Scientist: A phenylalanine sits among tyrosines near the end of a helix in our target, an HTH marR-type domain-containing protein from Bacilli. A nanobody is modelled against that patch.

The target sequence is: MSFQNGFFHHNLQFSRSFTKKLNEQLAKVDLFHSQWSIVYYLYQFGCSTLVEISTYLDVEKPTVTRTVNRLEELDLIEQIPGKDKRERRIQLTESGLRTYQEAKKVVEEFELQLMSGLAEEDREATLRTLIFLKEKLKQ

The starting nanobody is: EVQLVESGGGLVQPGRSLTLSCAASGFTSSIPIMGWYRQAPGKQRELVAAIGEDLTKYADSVKGRFTISRDNAKNSIYLQMNSLRPEDTALYYCAASRNLGTWGYWGQGTQVTVSS

Predicted complex (target, then binder):
């Protein structure tokens, strides 16, 4: 059934197109989507390890490490000294928080325009479906 | 003064449900990061669930069984705990932060005991 109506094909194409357009918006604040994902996570949950970020975002740790190193070079995040030197713990700097606030406005405006004309019940049903399918992939 | 008041703990049989509540007061205007931690005897305090402005996360041990939710009008969070197991026995703490760093505020804790 899902392959007959192209459900997963359209989901993959939407994800690619959305990411392309998101990067165009994030360029206004000198960010890339992978950087935005980590900054967004740190705003939501605060100081975190790279493993926690990698697990939550479902992005491999080497990729997270490269993005974190770049964000650190940009002074948007900082490492927090901790008891266990084996784990890097990071948080947003004050500059990172300001960049987050600017990027959030740009991203939210883009998302609101994209969602314009979509019925709320369709949005909610789609979100439930995506969450359901994502959880099944982890089984 | 920021205060976090937990409620809803108790003694329950395995397989049953409980709902924990945490009412927050003393925050001025912004939505804090909030969460539930638990500490079993002899163990370190561990994160159970957290809720930010838009996102939630859960410890692996409780995914699919526990649900965190927030009522912004009441400045409260809830933890719906289903399919409780003896391993869930712990003192459950509400925590909150307005800062990007560590959790700055903690409640007194509410005891959950799962036993026959």
């Amino acid at each position: 059934m899902s392959f007959q109506n192209g459900f997963f094909h359209h989901n993959l194409q939407f994800s690619r197109s959305f990411t392309k357009k998101l990067n165009e918006q994030l360029a206004k604040v000198d960010l890339f989507h992978s950087q935005w994902s980590i900054v967004y996570y740190l705003y939501q949950f605060g100081c975190s390890t790279l493993v926690e970020i990698s697990t939550y975002l479902d992005v491999e740790k080497p990729t997270v490490t490269r993005t974190v190193n770049r964000l650190e070079e940009l002074d948007l995040i900082e490492q927090i000294p901790g008891k266990d030197k084996r784990e890097r713990r990071i948080q947003l700097t004050e500059s990172g928080l300001r960049t987050y606030q600017e990027a959030k406005k740009v991203v939210e405006e883009f998302e609101l325009q994209l969602m314009s004309g979509l019925a709320e019940e369709d949005r909610e049903a789609t979100l439930r479906t995506l969450i359901f399918l994502k959880e099944k992939l982890k089984q | 003064e920021v205060q976090l008041v937990e409620s809803g703990g108790g003694l329950v049989q395995p397989g049953r449900s409980l709902t924990l509540s945490c009412a927050a007061s003393g925050f001025t205007s912004s939505i804090p990061i909030m969460g539930w931690y638990r500490q079993a005897p002899g163990k370190q305090r561990e994160l159970v669930a957290a809720i930010g402005e838009d996102l939630t996360k859960y410890a692996d041990s409780v995914k699919g069984r526990f649900t965190i939710s927030r009522d912004n009008a009441k400045n409260s969070i809830y933890l719906q705990m289903n399919s409780l197991r003896p391993e869930d026995t712990a003192l459950y703490y509400c925590a909150a932060s307005r800062n990007l760093g560590t959790w700055g505020y903690w409640g007194q804790g509410t005891q959950v005991t799962v036993s026959s």

How do they meet?

Colleague: That phenylalanine is target F45, surrounded by binder I33, A50, L55 and K57. These structures and all effects on binding are computed predictions, not laboratory measurements. Each variant is compared with the template, meaning the best design so far.

Scientist: What does E53R do in the binder's CDR2?

Colleague: It is predicted to destabilize the complex severely. The glutamate hydrogen-bonds to target Y43 and forms a salt bridge with target K104, while its backbone bonds to Q44. With arginine, the binder cannot be placed reliably, plausibly because a positive charge now faces the lysine.

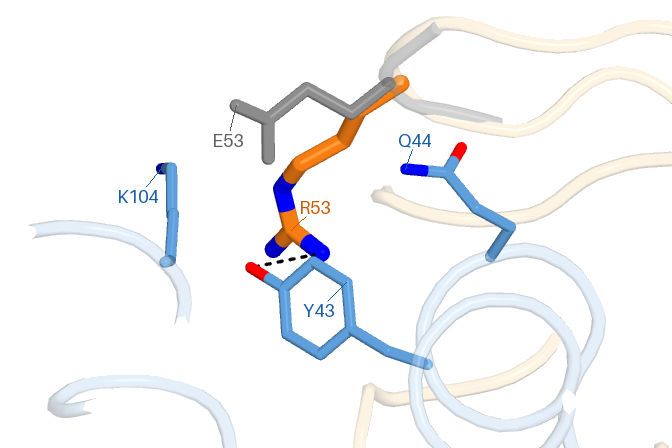
E53R is shown with the old side chain in gray, the new one in orange, and target Y43, Q44 and K104 in blue. Throughout, dashed lines are the polar contacts of just the one model drawn; the discussion ignores those that don't recur across predictions.

Scientist: And L55N, in the same loop?

Colleague: That is expected to hurt badly. Leucine nestles among target Y40, Q44, F45 and Y56, whereas the asparagine variant has no dependable docking position. A polar amide probably suits this aromatic patch poorly.

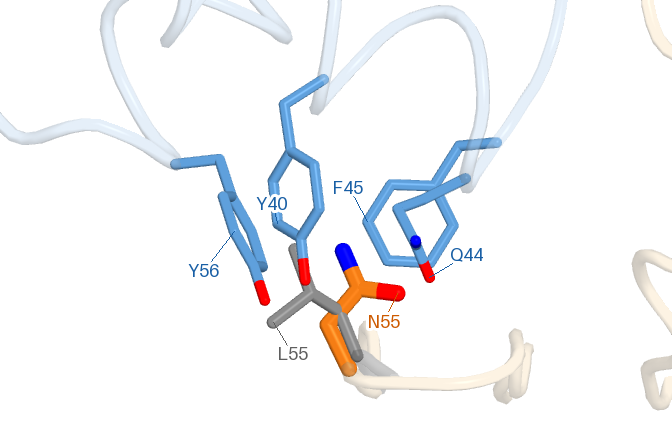
L55N is laid onto the earlier design's pose, beside target Y40, Q44, F45 and Y56.

Scientist: What about A50Y, also in CDR2?

Colleague: Strong destabilization is predicted. Alanine's methyl group rests against target F45, and with tyrosine the binder's placement becomes uncertain. There may be no room for a ring.

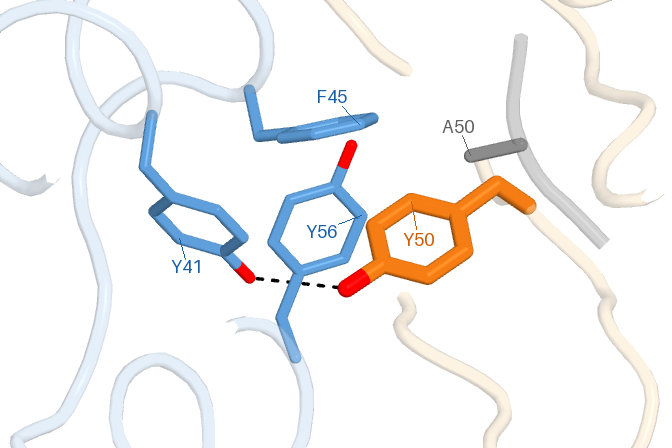
A50Y appears with target Y41, F45 and Y56.

Scientist: How does T102E fare in CDR3?

Colleague: It is expected to help, and this variant becomes the template. Threonine has no consistent partner, but glutamate lies against target C47 and I80. Its greater length probably closes the gap.

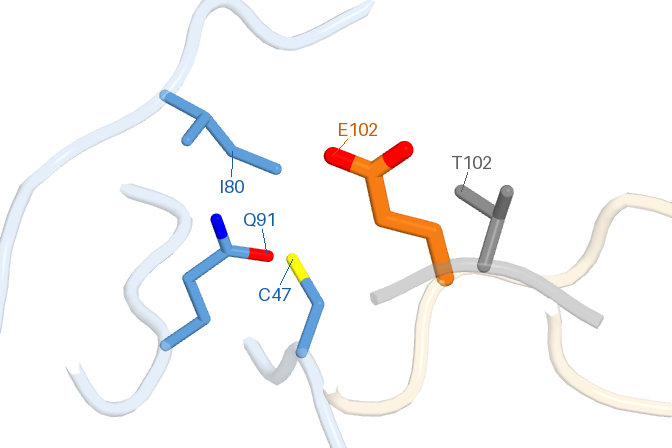
T102E is drawn beside target C47, I80 and Q91.

Scientist: And E102S at that position?

Colleague: The mutation is predicted to destabilize the complex sharply, so glutamate stays. The contacts with target C47 and I80 disappear. Serine, like threonine, seems too short to reach, and it also lacks the charge.

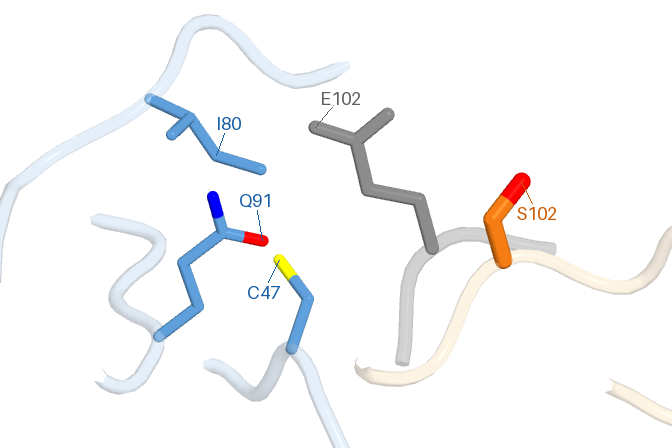
E102S is shown with target C47, I80 and Q91.

Scientist: What happens with I33R in CDR1?

Colleague: It is predicted to stabilize the complex and joins the template. Arginine keeps isoleucine's contacts with target Q44 and F45, adds G46, and hydrogen-bonds to the F45 backbone. Carbonyls are often exposed where a helix ends, which may suit a long hydrogen-bond donor.

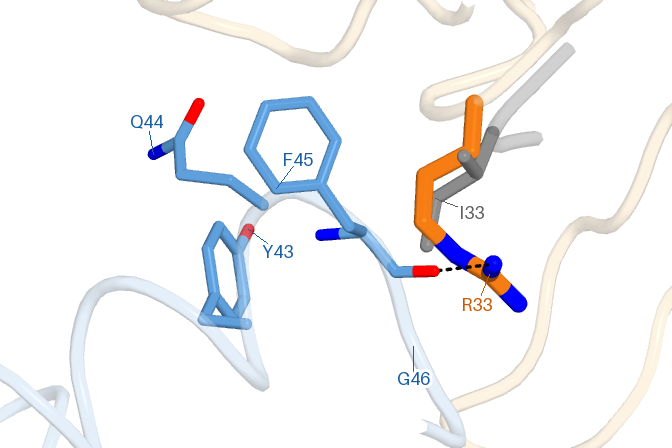
I33R appears alongside target Y43, Q44, F45 and G46.

Scientist: And N99A in CDR3?

Colleague: This mutation is expected to help and is carried forward. Asparagine makes no lasting contact, while alanine meets target L97. Binder P32 also gains contact with target Y43, and binder L100 with target E94. A small nonpolar group may let the loops settle closer.

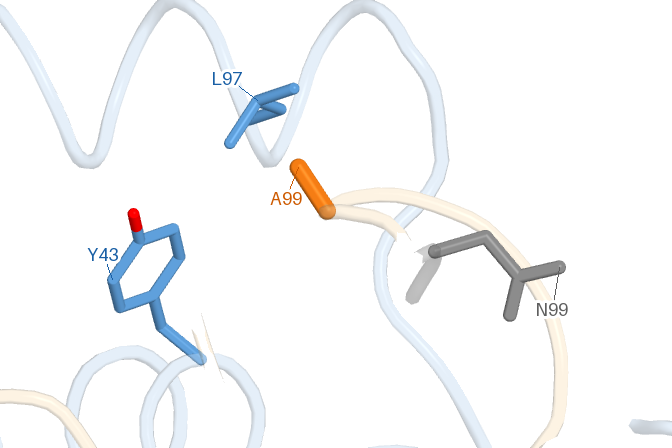
N99A is drawn with target Y43 and L97.

Scientist: Back in CDR1, what does R33S do?

Colleague: It is expected to hurt greatly. In the current template, arginine lies along target Q44, F45 and G46, with its hydrogen bond now going to the Y43 backbone. Serine only grazes Q44 and F45, and binder A99 loses target L97, suggesting that arginine's reach also helps seat CDR3.

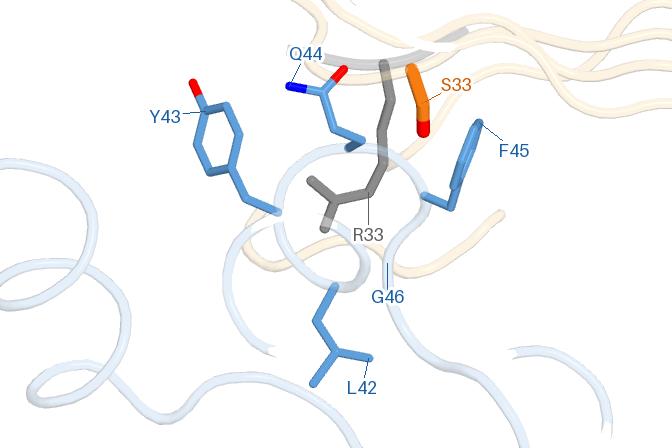
R33S is shown against target residues L42 through G46.

Scientist: What about its neighbour, with P32D?

Colleague: That is predicted to destabilize the complex. Proline's packing against target Y43 gives way to a hydrogen bond from aspartate. Binder A99 gains contact with that tyrosine, but binder R33 loses target Q44. The new bond may not repay the loss of proline's rigidity and nonpolar surface.

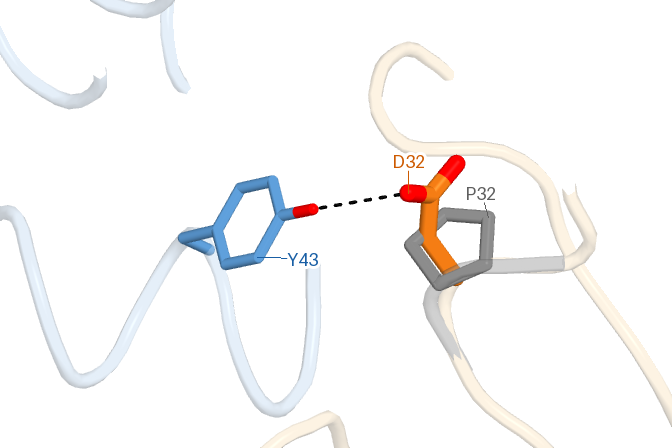
P32D appears beside target Y43.

Scientist: How does L100G do in the binder's CDR3?

Colleague: It is expected to hurt. Leucine presses against target L92, E94 and L97, whereas glycine merely brushes the nearby surface. The hydrogen bond from binder R33 also shifts from the backbone of target Y43 to that of F45. Lost hydrophobic packing is the likely cost.

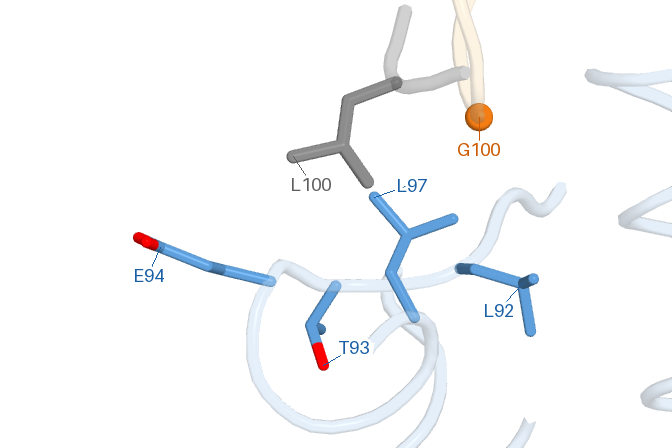
L100G is drawn with target L92, T93, E94 and L97.

Scientist: And L100Y?

Colleague: Here the predicted destabilization is large. Tyrosine keeps leucine's partners and adds target T93, yet binder A99 loses target L97. The contacts alone do not explain so big a drop, though the ring might push the loop out of place.

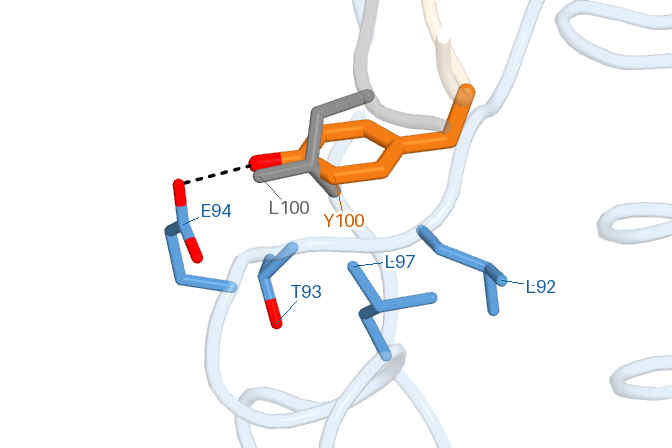
L100Y is shown among target L92, T93, E94 and L97.

Scientist: What does R33L give in CDR1?

Colleague: It is predicted to destabilize the complex heavily. Leucine retains only target F45, and its side chain cannot donate a hydrogen bond. Binder P32, A99 and L100 lose target Y43, L97 and E94, respectively. Taken with isoleucine and serine, this suggests that the position favors length and a polar tip together.

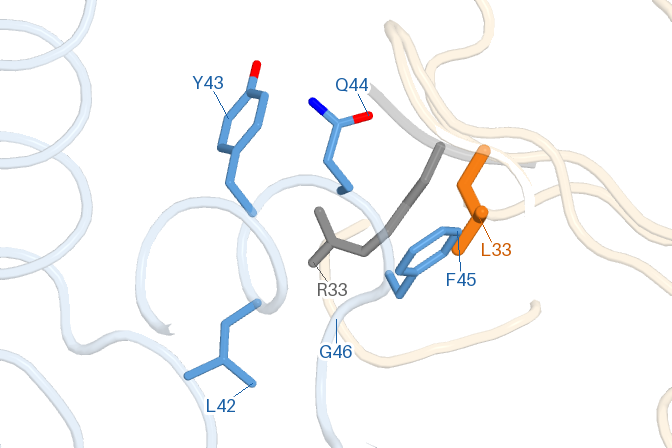
R33L appears with target residues L42 through G46.

Scientist: And L55V in CDR2?

Colleague: That is expected to hurt a great deal. Valine keeps contact with target Q44 and F45 but not Y40 or Y56, and the backbone hydrogen bond to Q44 goes. Binder D54 stops resting against target Y40, and binder T56 loses its backbone bond to target Y56. Valine is hydrophobic but apparently too short.

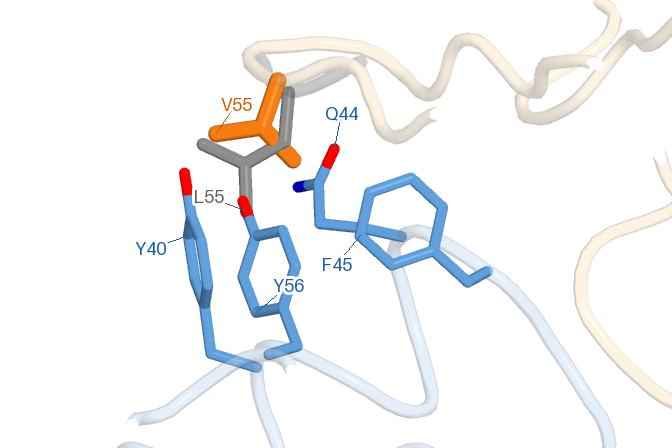
L55V is drawn beside target Y40, Q44, F45 and Y56.

Scientist: What about D54V next door?

Colleague: The prediction is a less stable complex. Aspartate's side chain hydrogen-bonds to target Y40 and Q44, while valine keeps only the backbone bond to Q44. Binder E102 regains a lapsed contact with target I80, which seemingly cannot offset those polar losses.

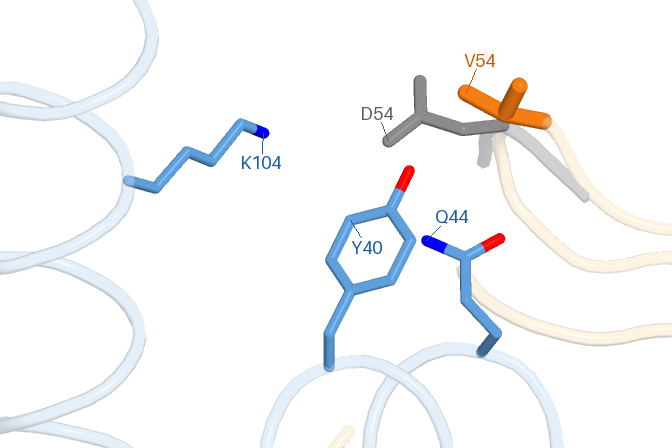
D54V is shown with target Y40, Q44 and K104.

Scientist: How does L55F fare in that loop?

Colleague: It is predicted to be strongly destabilizing. The binder adopts a different pose, in which phenylalanine touches target F45 and Y56 but lacks leucine's contacts with Y40 and Q44. Alongside asparagine and valine, this suggests that shape matters as well as hydrophobicity.

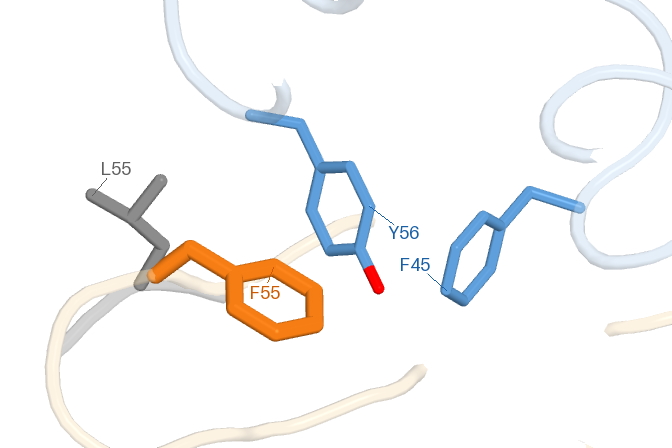
L55F is shown with the old binder laid onto the new pose, beside target F45 and Y56.

Scientist: And G101Y in CDR3?

Colleague: It is expected to hurt severely. Glycine just skims target Q91, tyrosine finds no stable partner, and binder A99 loses target L97. The loop may need glycine's small size or backbone freedom.

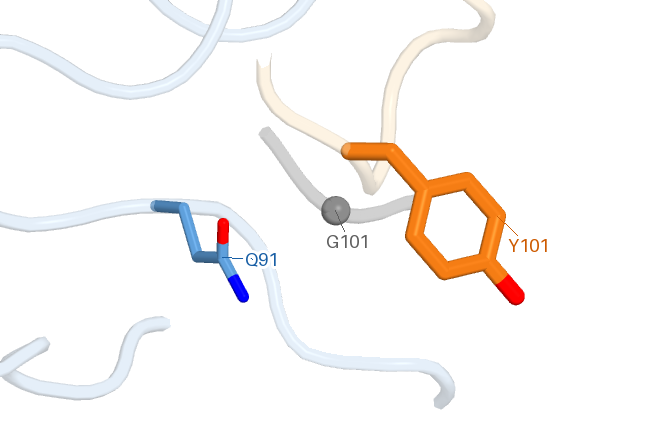
G101Y appears next to target Q91.

Scientist: Which design comes out best overall?

Colleague: The one carrying T102E, I33R and N99A, which is predicted to form a far more stable complex than the start. In its confidently modelled interface, binder E102 forms a salt bridge with target R89, and binder W103 hydrogen-bonds to the backbone of target F45.

Its sequence is: EVQLVESGGGLVQPGRSLTLSCAASGFTSSIPRMGWYRQAPGKQRELVAAIGEDLTKYADSVKGRFTISRDNAKNSIYLQMNSLRPEDTALYYCAASRALGEWGYWGQGTQVTVSS

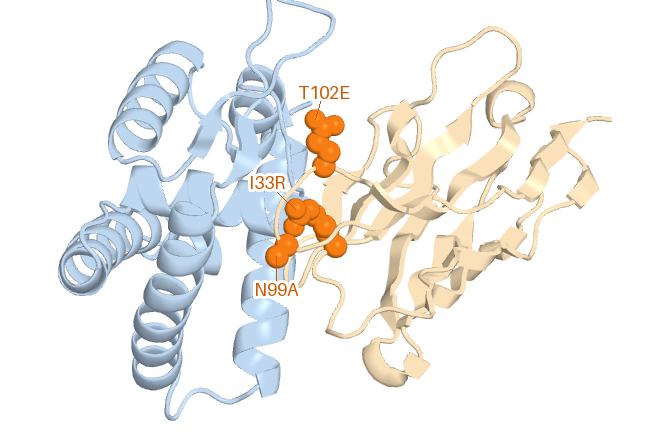
The whole final complex shows the target in pale blue and the binder in pale orange, with side chains that differ from the start as orange spheres.

Scientist: So what does this target want from a binder?

Colleague: In CDR2, the predictions favor a small A50 and a snug L55 around target F45, with acidic E53 facing target Y43 and K104, and D54 bonding to target Y40 and Q44. In CDR1, they favor P32 against target Y43 and a long donor, R33, reaching the helix backbone. In CDR3, they favor a small A99 and aliphatic L100 against target L97, glycine at 101, and a long, acidic E102 near target R89. They argue against a positive charge at binder position 53, aromatic rings at 50, 55, 100 or 101, shorter side chains at 33, 55, 100 or 102, aspartate at 32, and giving up the polar side chain at 54.